# Reshaping a minibinder for a DUF3199 protein

The target is a DUF3199 family protein from Lachnospiraceae.

Target sequence: MERPWVKPEQVKDYTSSAKVLQRSDTQLAFDIARAEKYVIYYTHNQFKTPEYSSRLPPDVTKAVILLAEAYAKQAIAQKDGMKKSEAFDDYSYTLDTDSNIADSLGLGAMLEDFVLPEEKGKVIMKLRRL

Starting binder, our first baseline: MTEEERKNAEAFRLLDRLPERGLYDEVPERNAESFPAPAEMSEKDLDAFMDATTAEAKRILRALQ

Computed backbone of the complex, before any changes:
Amino acid sequence: MERPWVKPEQVKDYTSSAKVLQRSDTQLAFDIARAEKYVIYYTHNQFKTPEYSSRLPPDVTKAVILLAEAYAKQAIAQKDGMKKSEAFDDYSYTLDTDSNIADSLGLGAMLEDFVLPEEKGKVIMKLRRL
Amino acid sequence: MTEEERKNAEAFRLLDRLPERGLYDEVPERNAESFPAPAEMSEKDLDAFMDATTAEAKRILRALQ
Repeated sequence: MERPWVKPEQVKDYTSSAKVLQRSDTQLAFDIARAEKYVIYYTHNQFKTPEYSSRLPPDVTKAVILLAEAYAKQAIAQKDGMKKSEAFDDYSYTLDTDSNIADSLGLGAMLEDFVLPEEKGKVIMKLRRL
Repeated sequence: MTEEERKNAEAFRLLDRLPERGLYDEVPERNAESFPAPAEMSEKDLDAFMDATTAEAKRILRALQ
């Protein structure tokens, strides 16, 4: 399936955060691009094989949306931190790595059926009962 | 992810640690003027947008060292 898989409107339709809804489409497109690249990284799967030509698995689409929303929330928290008291340092909590964010969202369980080996040209999916 | 892609992701994380905390949002907004609207981006447009944004992030980090 051709990227972008997810559009800004899909994140806006999902989120209940007023601050995420106020982000520009450009800001969300960047958050989504990070999320899509992370999913490709995590799964070793570009989702360009014939079974994905017309649509993604729903869990993959949802994982991208959740991760993009989390990136958006991180950016908002970072900007809000510029206005907060100097007495409390939140940098380590607002600057989590992509993998820590994905772990906290439980994306591993959503993506595990789509993880490929790092070897190109070989599909291991038949070793998993689908 | 290639080694190049891993280094690019690190550049974005480093921007978030700078005292000027708006840079994560500012860099994509600045570069977007050269690209189609997000709803109209092709995969090629998106890859070029990400590459340009990453290059600008690296330029900013180099200038602050």

All structures and outcomes here are computed predictions, not experimental measurements.

## 1. D16N+M50F

Binder D16, in helix 1, has no steady partner, while M50, in helix 3, rests against target F30 and A33. With D16N+M50F, is modelled binding tightened or loosened?

Prediction: Tightened greatly, by the look of it. This becomes the baseline.

N16 hydrogen-bonds to target R34 and D98 and touches T97, while F50 lies against target F30, R34 and K37. Either the amide's bonds or the ring's broad face could explain the gain.

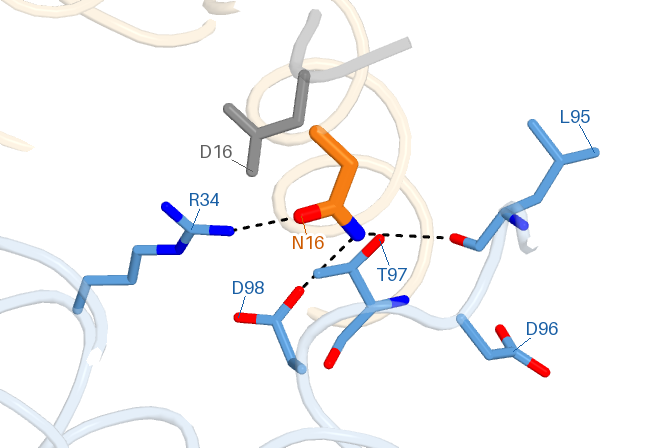
D16N near target R34, T97 and D98 (blue), with the old side chain (gray) overlaid on the pose of the new (orange). Only one of the repeated predictions is pictured each time, with dashes for its possible hydrogen bonds; some don't hold up in repeat predictions, and the text doesn't count them.

## 2. L46Q

Binder L46, in helix 3, leans on target P4. Is L46Q a gain, a loss or a wash?

Prediction: A gain, and we carry it forward.

Q46 keeps that contact, reaches target A33 and hydrogen-bonds to target R3 and E36. A polar tip seems welcome beside these charges.

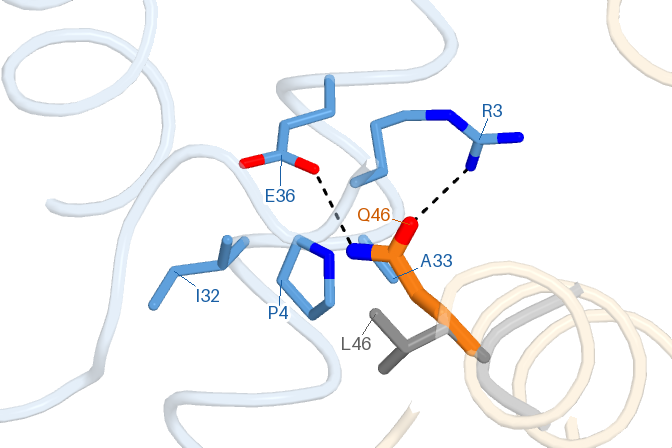
L46Q beside target R3, P4, A33 and E36.

## 3. R21H+E43A

Binder R21, in helix 1, makes no lasting contact. E43, in helix 3, forms salt bridges with target R3 and K48 and hydrogen-bonds to R3's backbone. Would we expect R21H+E43A to bind better or worse than the baseline?

Prediction: Worse, so the baseline stays.

H21 finds no partner either. A43 retains a backbone bond but loses both salt bridges, a plausible cost that this pairing cannot isolate.

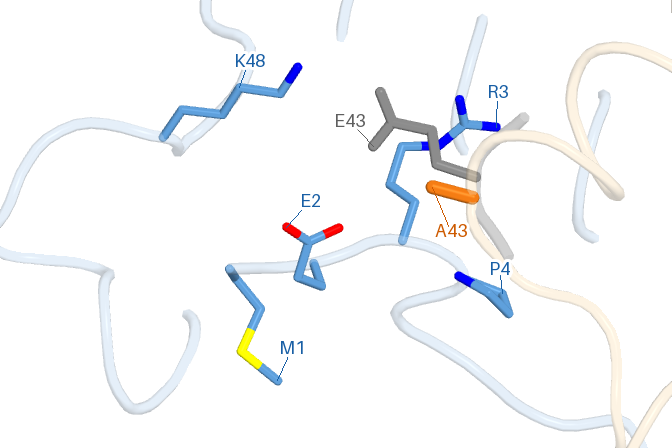
E43A beside target E2, R3, P4 and K48.

## 4. E43A

Now take E43A alone, removing the binder carboxylate that pairs with target R3 and K48. Is modelled binding tightened or loosened?

Prediction: Loosened greatly, it appears. We keep E43.

A43 merely rests on target R3, and the binder shifts, suggesting that glutamate anchors this end. The contacts do not explain the milder loss alongside R21H.

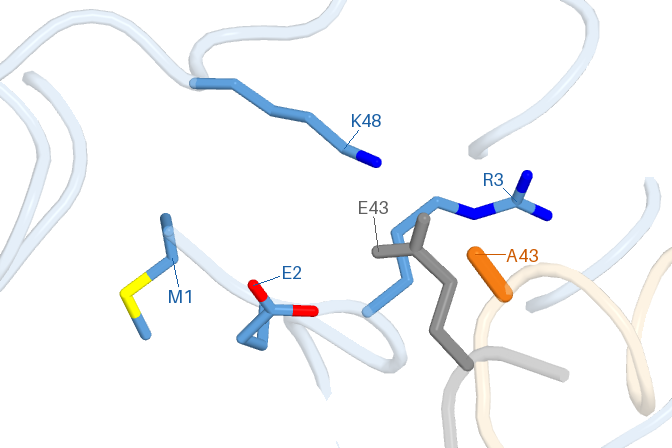
E43A beside target E2, R3 and K48.

## 5. N8S+P19A+Q46I

In binder helix 1, N8 grazes target K37 and P19 has no steady partner. Binder Q46 bonds to target R3 and E36. Quick check on N8S+P19A+Q46I: gain, loss or wash?

Prediction: A gain. All three changes join the baseline.

The new contacts are faint: S8 with target K37 and Y41, A19 with target Q74 and Q78, and I46 with target R3 and A33. They hardly explain the result, though removing proline may steady the helix enough to outweigh the lost bonds.

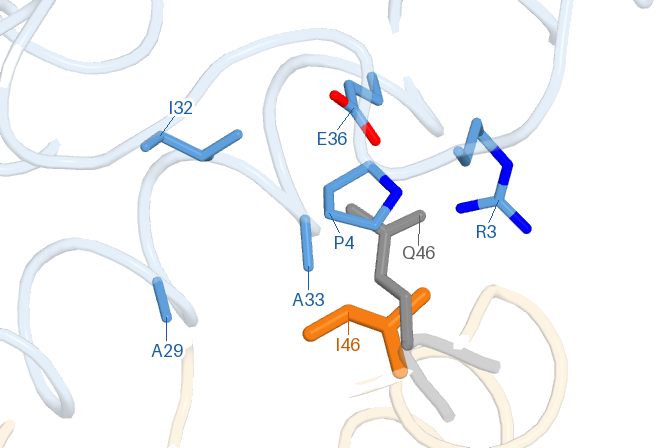
Q46I beside target R3, P4, A33 and E36.

## 6. E43Y

E43Y puts a ring where the binder's glutamate meets target R3 and K48. Should we expect better or worse binding?

Prediction: Far worse than the baseline, which stands.

Y43 keeps a backbone bond to target R3 but forms no salt bridge. Bulk apparently cannot replace charge here.

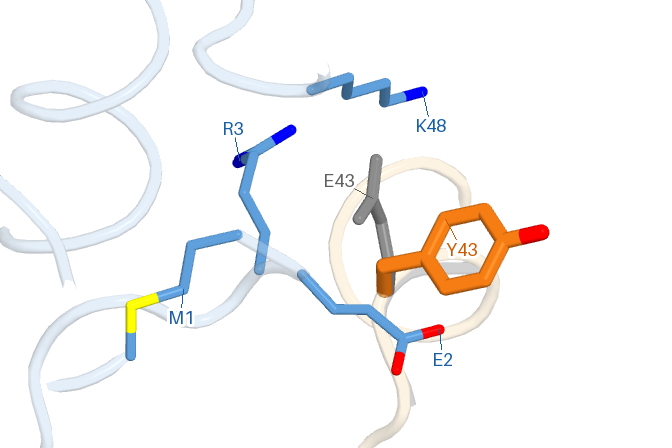
E43Y beside target E2, R3 and K48.

## 7. L15D

Binder L15, in helix 1, nestles against target F30 and R34. Does L15D tighten or loosen modelled binding?

Prediction: It loosens it sharply, so L15 stays.

D15 only brushes target R34, and neighboring helix 1 contacts disappear. Even near an arginine, a short acid is probably a poor cover for phenylalanine's greasy ring.

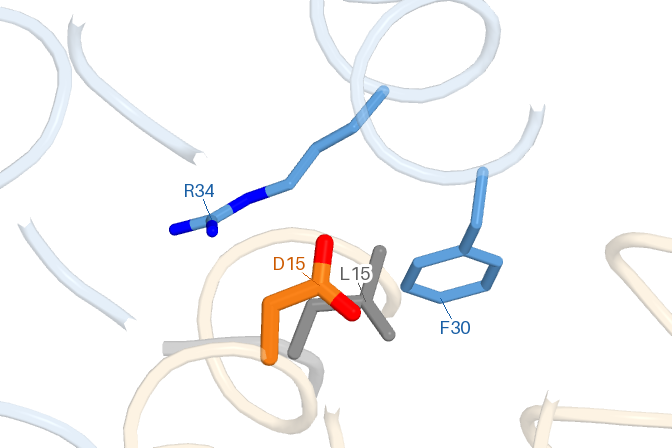
L15D beside target F30 and R34.

## 8. E4H+G22Y+E43D

Binder E4, in helix 1, skims target Q46, and loop residue G22 skims target Q78 and M82. E43 pairs with target R3 and K48. Is E4H+G22Y+E43D a gain, a loss or a wash?

Prediction: A large loss. Nothing is kept.

This design cannot be placed reliably on the target, so we have no contacts to interpret and cannot single out a change.

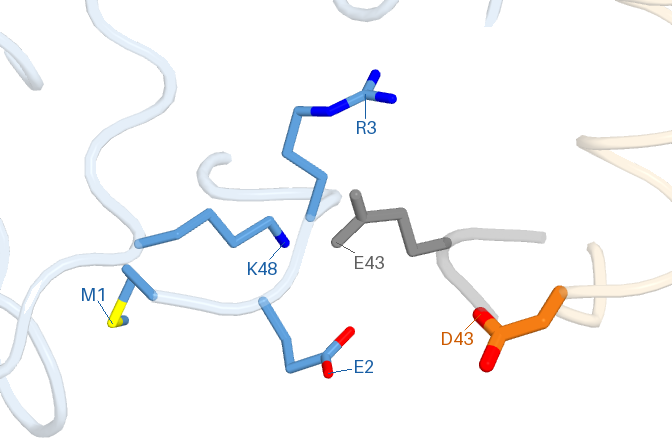
E43D, overlaid on the baseline's pose, beside target E2, R3 and K48.

## 9. F12Y+E29N

Binder F12, in helix 1, sits among target K37, Y38, Y41 and D98. E29, in helix 2, hydrogen-bonds to target S24 and lies along T26 and Q27. Is F12Y+E29N expected to bind better or worse?

Prediction: Far worse, and we discard both.

Y12 contacts only target R34 and D98, while N29 just grazes the old partners. The added hydroxyl may displace the ring, or the shorter amide may lack reach.

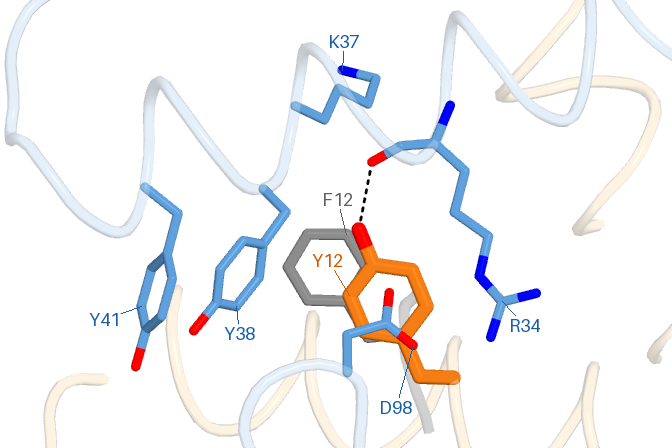
F12Y among target R34, K37, Y38, Y41 and D98.

## 10. R13S

Binder R13, in helix 1, touches target L95. With R13S, is modelled binding tightened or loosened?

Prediction: Seemingly neither. The baseline stays.

S13 has no steady contact, so that touch probably contributes little.

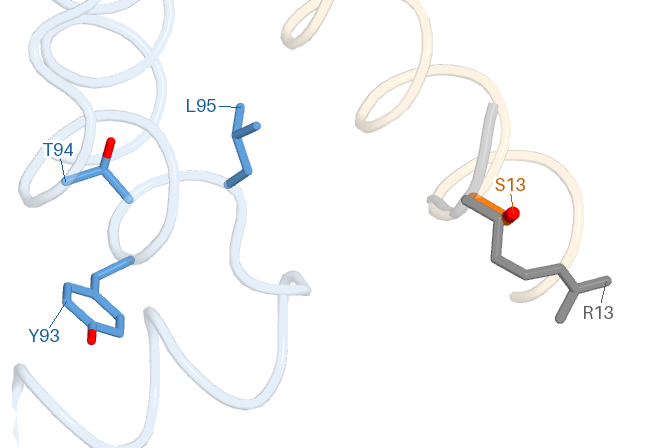
R13S near target Y93, T94 and L95.

## 11. E29R+E43D

Binder E29 bonds to target S24, and E43 to target R3 and K48. What about E29R+E43D: gain, loss or wash?

Prediction: A large loss, so both glutamates remain.

R29 disengages, and D43 keeps the salt bridge to target K48 but loses the one to R3. Charge reversal, shortened reach or both may be responsible.

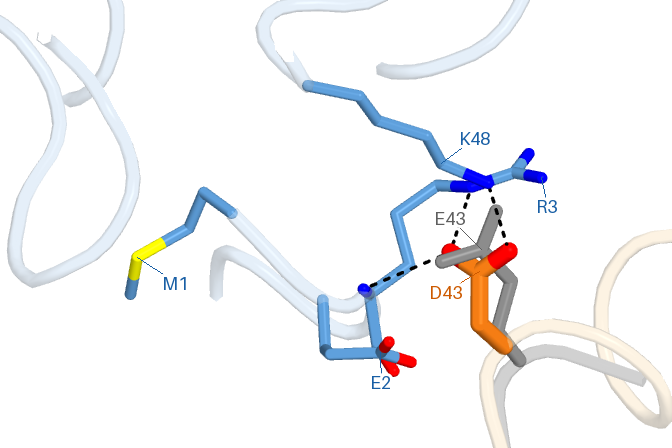
E43D beside target E2, R3 and K48.

## 12. E43Y+F49L

Binder F49, in helix 3, contacts target F30, while E43 bridges target R3 and K48. Would we expect E43Y+F49L to bind better or worse?

Prediction: Far worse. Neither change is kept.

L49 still meets target F30, but Y43 only leans on target R3. Since E43Y alone is already costly, we learn little about leucine.

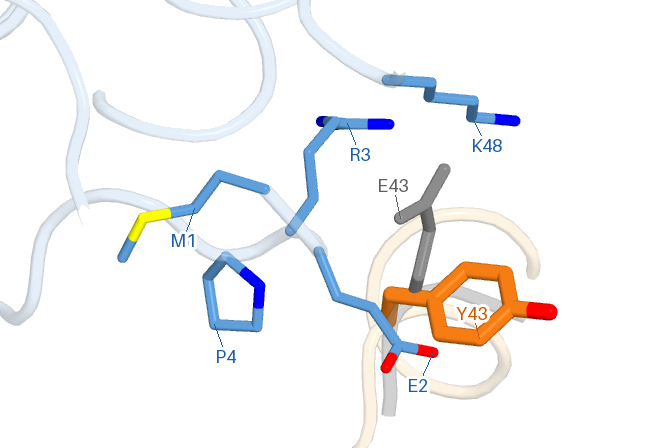
E43Y beside target E2, R3, P4 and K48.

## 13. P28V

Binder P28, in helix 2, rests on target F30. With P28V, is modelled binding tightened or loosened?

Prediction: Tightened, by the look of it. This is our new baseline.

V28 keeps the same partner. Elsewhere, binder D25 gains a salt bridge to target K79, E29 a hydrogen bond to target Q27, and P38 a contact with target T26. Replacing proline may let helix 2 settle more comfortably.

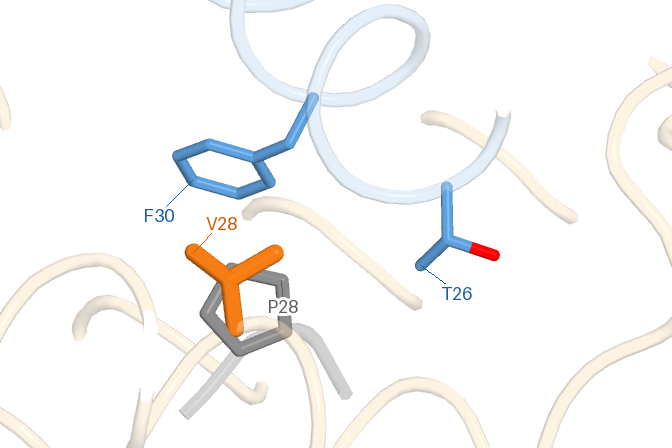
P28V beside target T26 and F30.

## 14. A9E+E29D

Binder A9, in helix 1, touches target Y41, and E29 now bonds to target S24 and Q27. Quick check on A9E+E29D: gain, loss or wash?

Prediction: A wash, leaving the baseline unchanged.

E9 adds a hydrogen bond to target Y41, while D29 retains only the bond to target Q27. The effects may cancel, or both may be small.

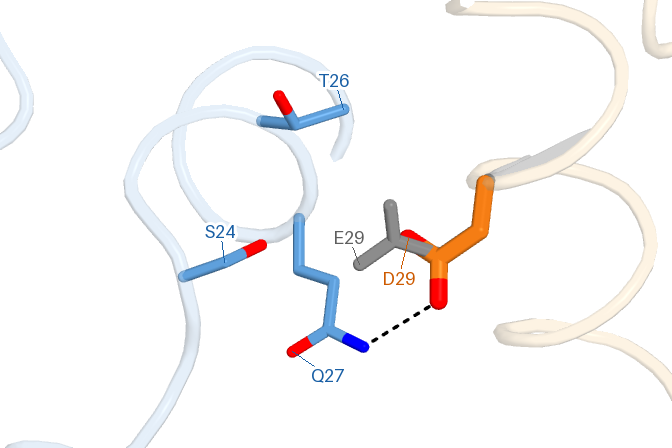
E29D beside target S24, T26 and Q27.

## 15. F12D+E20F+F50L

Binder F12 sits among target K37, Y38, Y41 and D98, and F50 against target F30, R34 and K37. E20, in helix 1, brushes target Q78 and T94. Should we expect F12D+E20F+F50L to bind better or worse?

Prediction: Worse, so the baseline holds.

D12 pairs with target R34 and hydrogen-bonds to Y71. F20 meets target Q78, Y93 and D96, and L50 loses target R34. The new contacts perhaps fail to repay the lost aromatic packing.

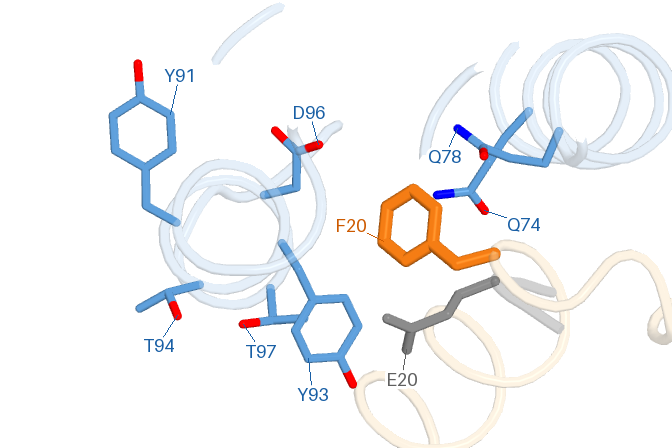
E20F near target Q78, Y93, T94 and D96.

## 16. A9L

A9L enlarges the binder side chain touching target Y41. Is modelled binding tightened or loosened?

Prediction: Apparently neither, and A9 stays.

L9 touches the same tyrosine and nothing more, suggesting room for bulk but no reward.

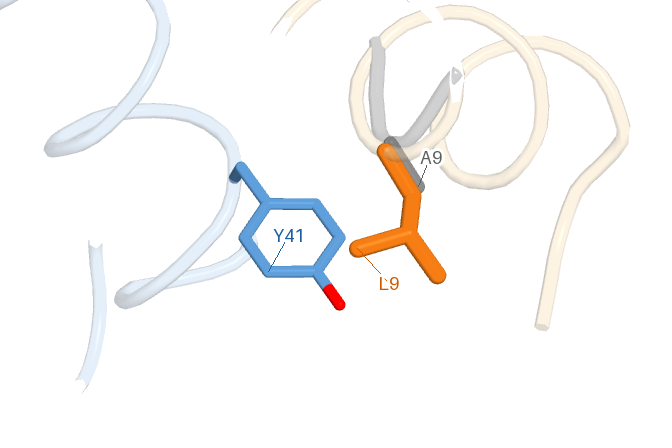
A9L beside target Y41.

## 17. E43R

Binder E43 attracts target R3 and K48 but also lies near the target's negative E2. Is E43R a gain, a loss or a wash?

Prediction: A wash. We retain E43.

R43 keeps a backbone bond to target R3 and forms a salt bridge with target E2, though it sits near positive K48. This mixed patch seems to accept a long side chain of either charge.

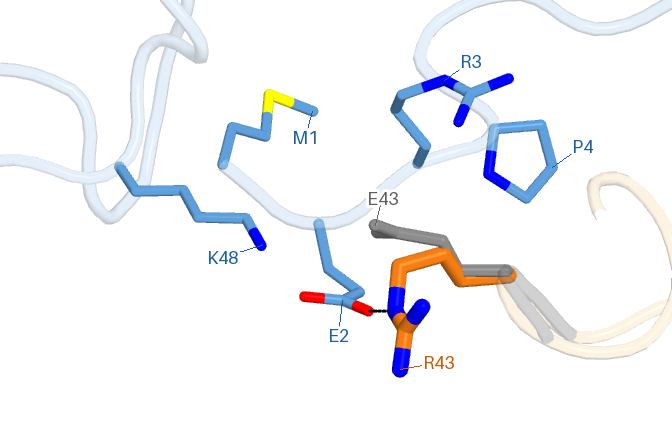
E43R beside target E2, R3 and K48.

## 18. F50W

Binder F50 covers target F30, R34 and K37. Is F50W expected to bind better or worse than the baseline?

Prediction: Neither; about the same. F50 remains.

W50 keeps those partners, while binder Y24 and E29 lose hydrogen bonds to target R34 and S24, respectively. The larger ring seems to fit without net benefit.

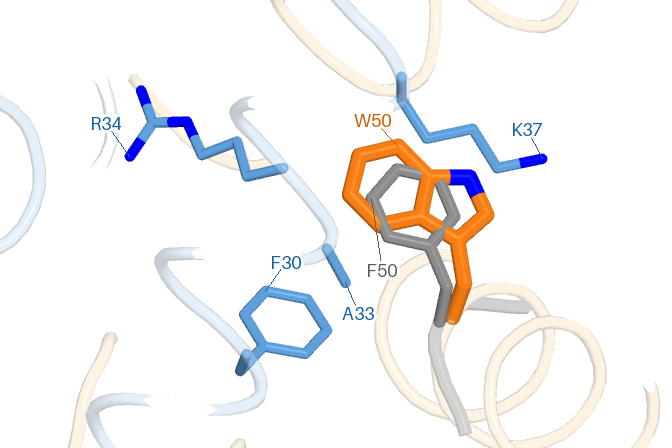
F50W beside target F30, A33, R34 and K37.

## What this target wants

The best design carries N8S+D16N+P19A+P28V+L46I+M50F. It is predicted to bind far better than the starting binder, with a confidently modelled interface.

Its sequence: MTEEERKSAEAFRLLNRLAERGLYDEVVERNAESFPAPAEMSEKDIDAFFDATTAEAKRILRALQ

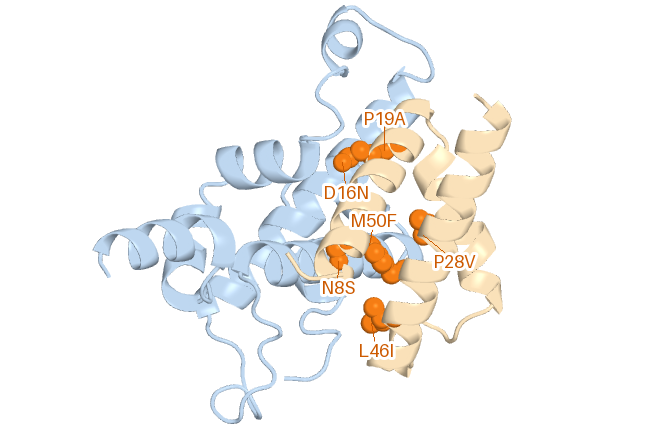
The final complex, with the target pale blue, the binder pale orange and changed side chains as orange spheres.

The predictions favor hydrophobic cover around target F30, supplied by binder L15, Y24, V28, F49 and F50, with binder F12 against target Y38 and Y41. Around this core, the favored design uses N16 and E29 for hydrogen bonds and D25 and D47 for salt bridges, though their separate contributions are not established.

At binder position 43, the predictions favor a long, charged side chain, glutamate or arginine. They prefer valine to proline at 28, accept either phenylalanine or tryptophan at 50, and allow some latitude at 9 and 13. They argue against aspartate at 15 and alanine or tyrosine at 43. Less certainly, because these changes come only in combinations, they also discourage tyrosine or aspartate at 12, asparagine or arginine at 29, and aspartate at 43.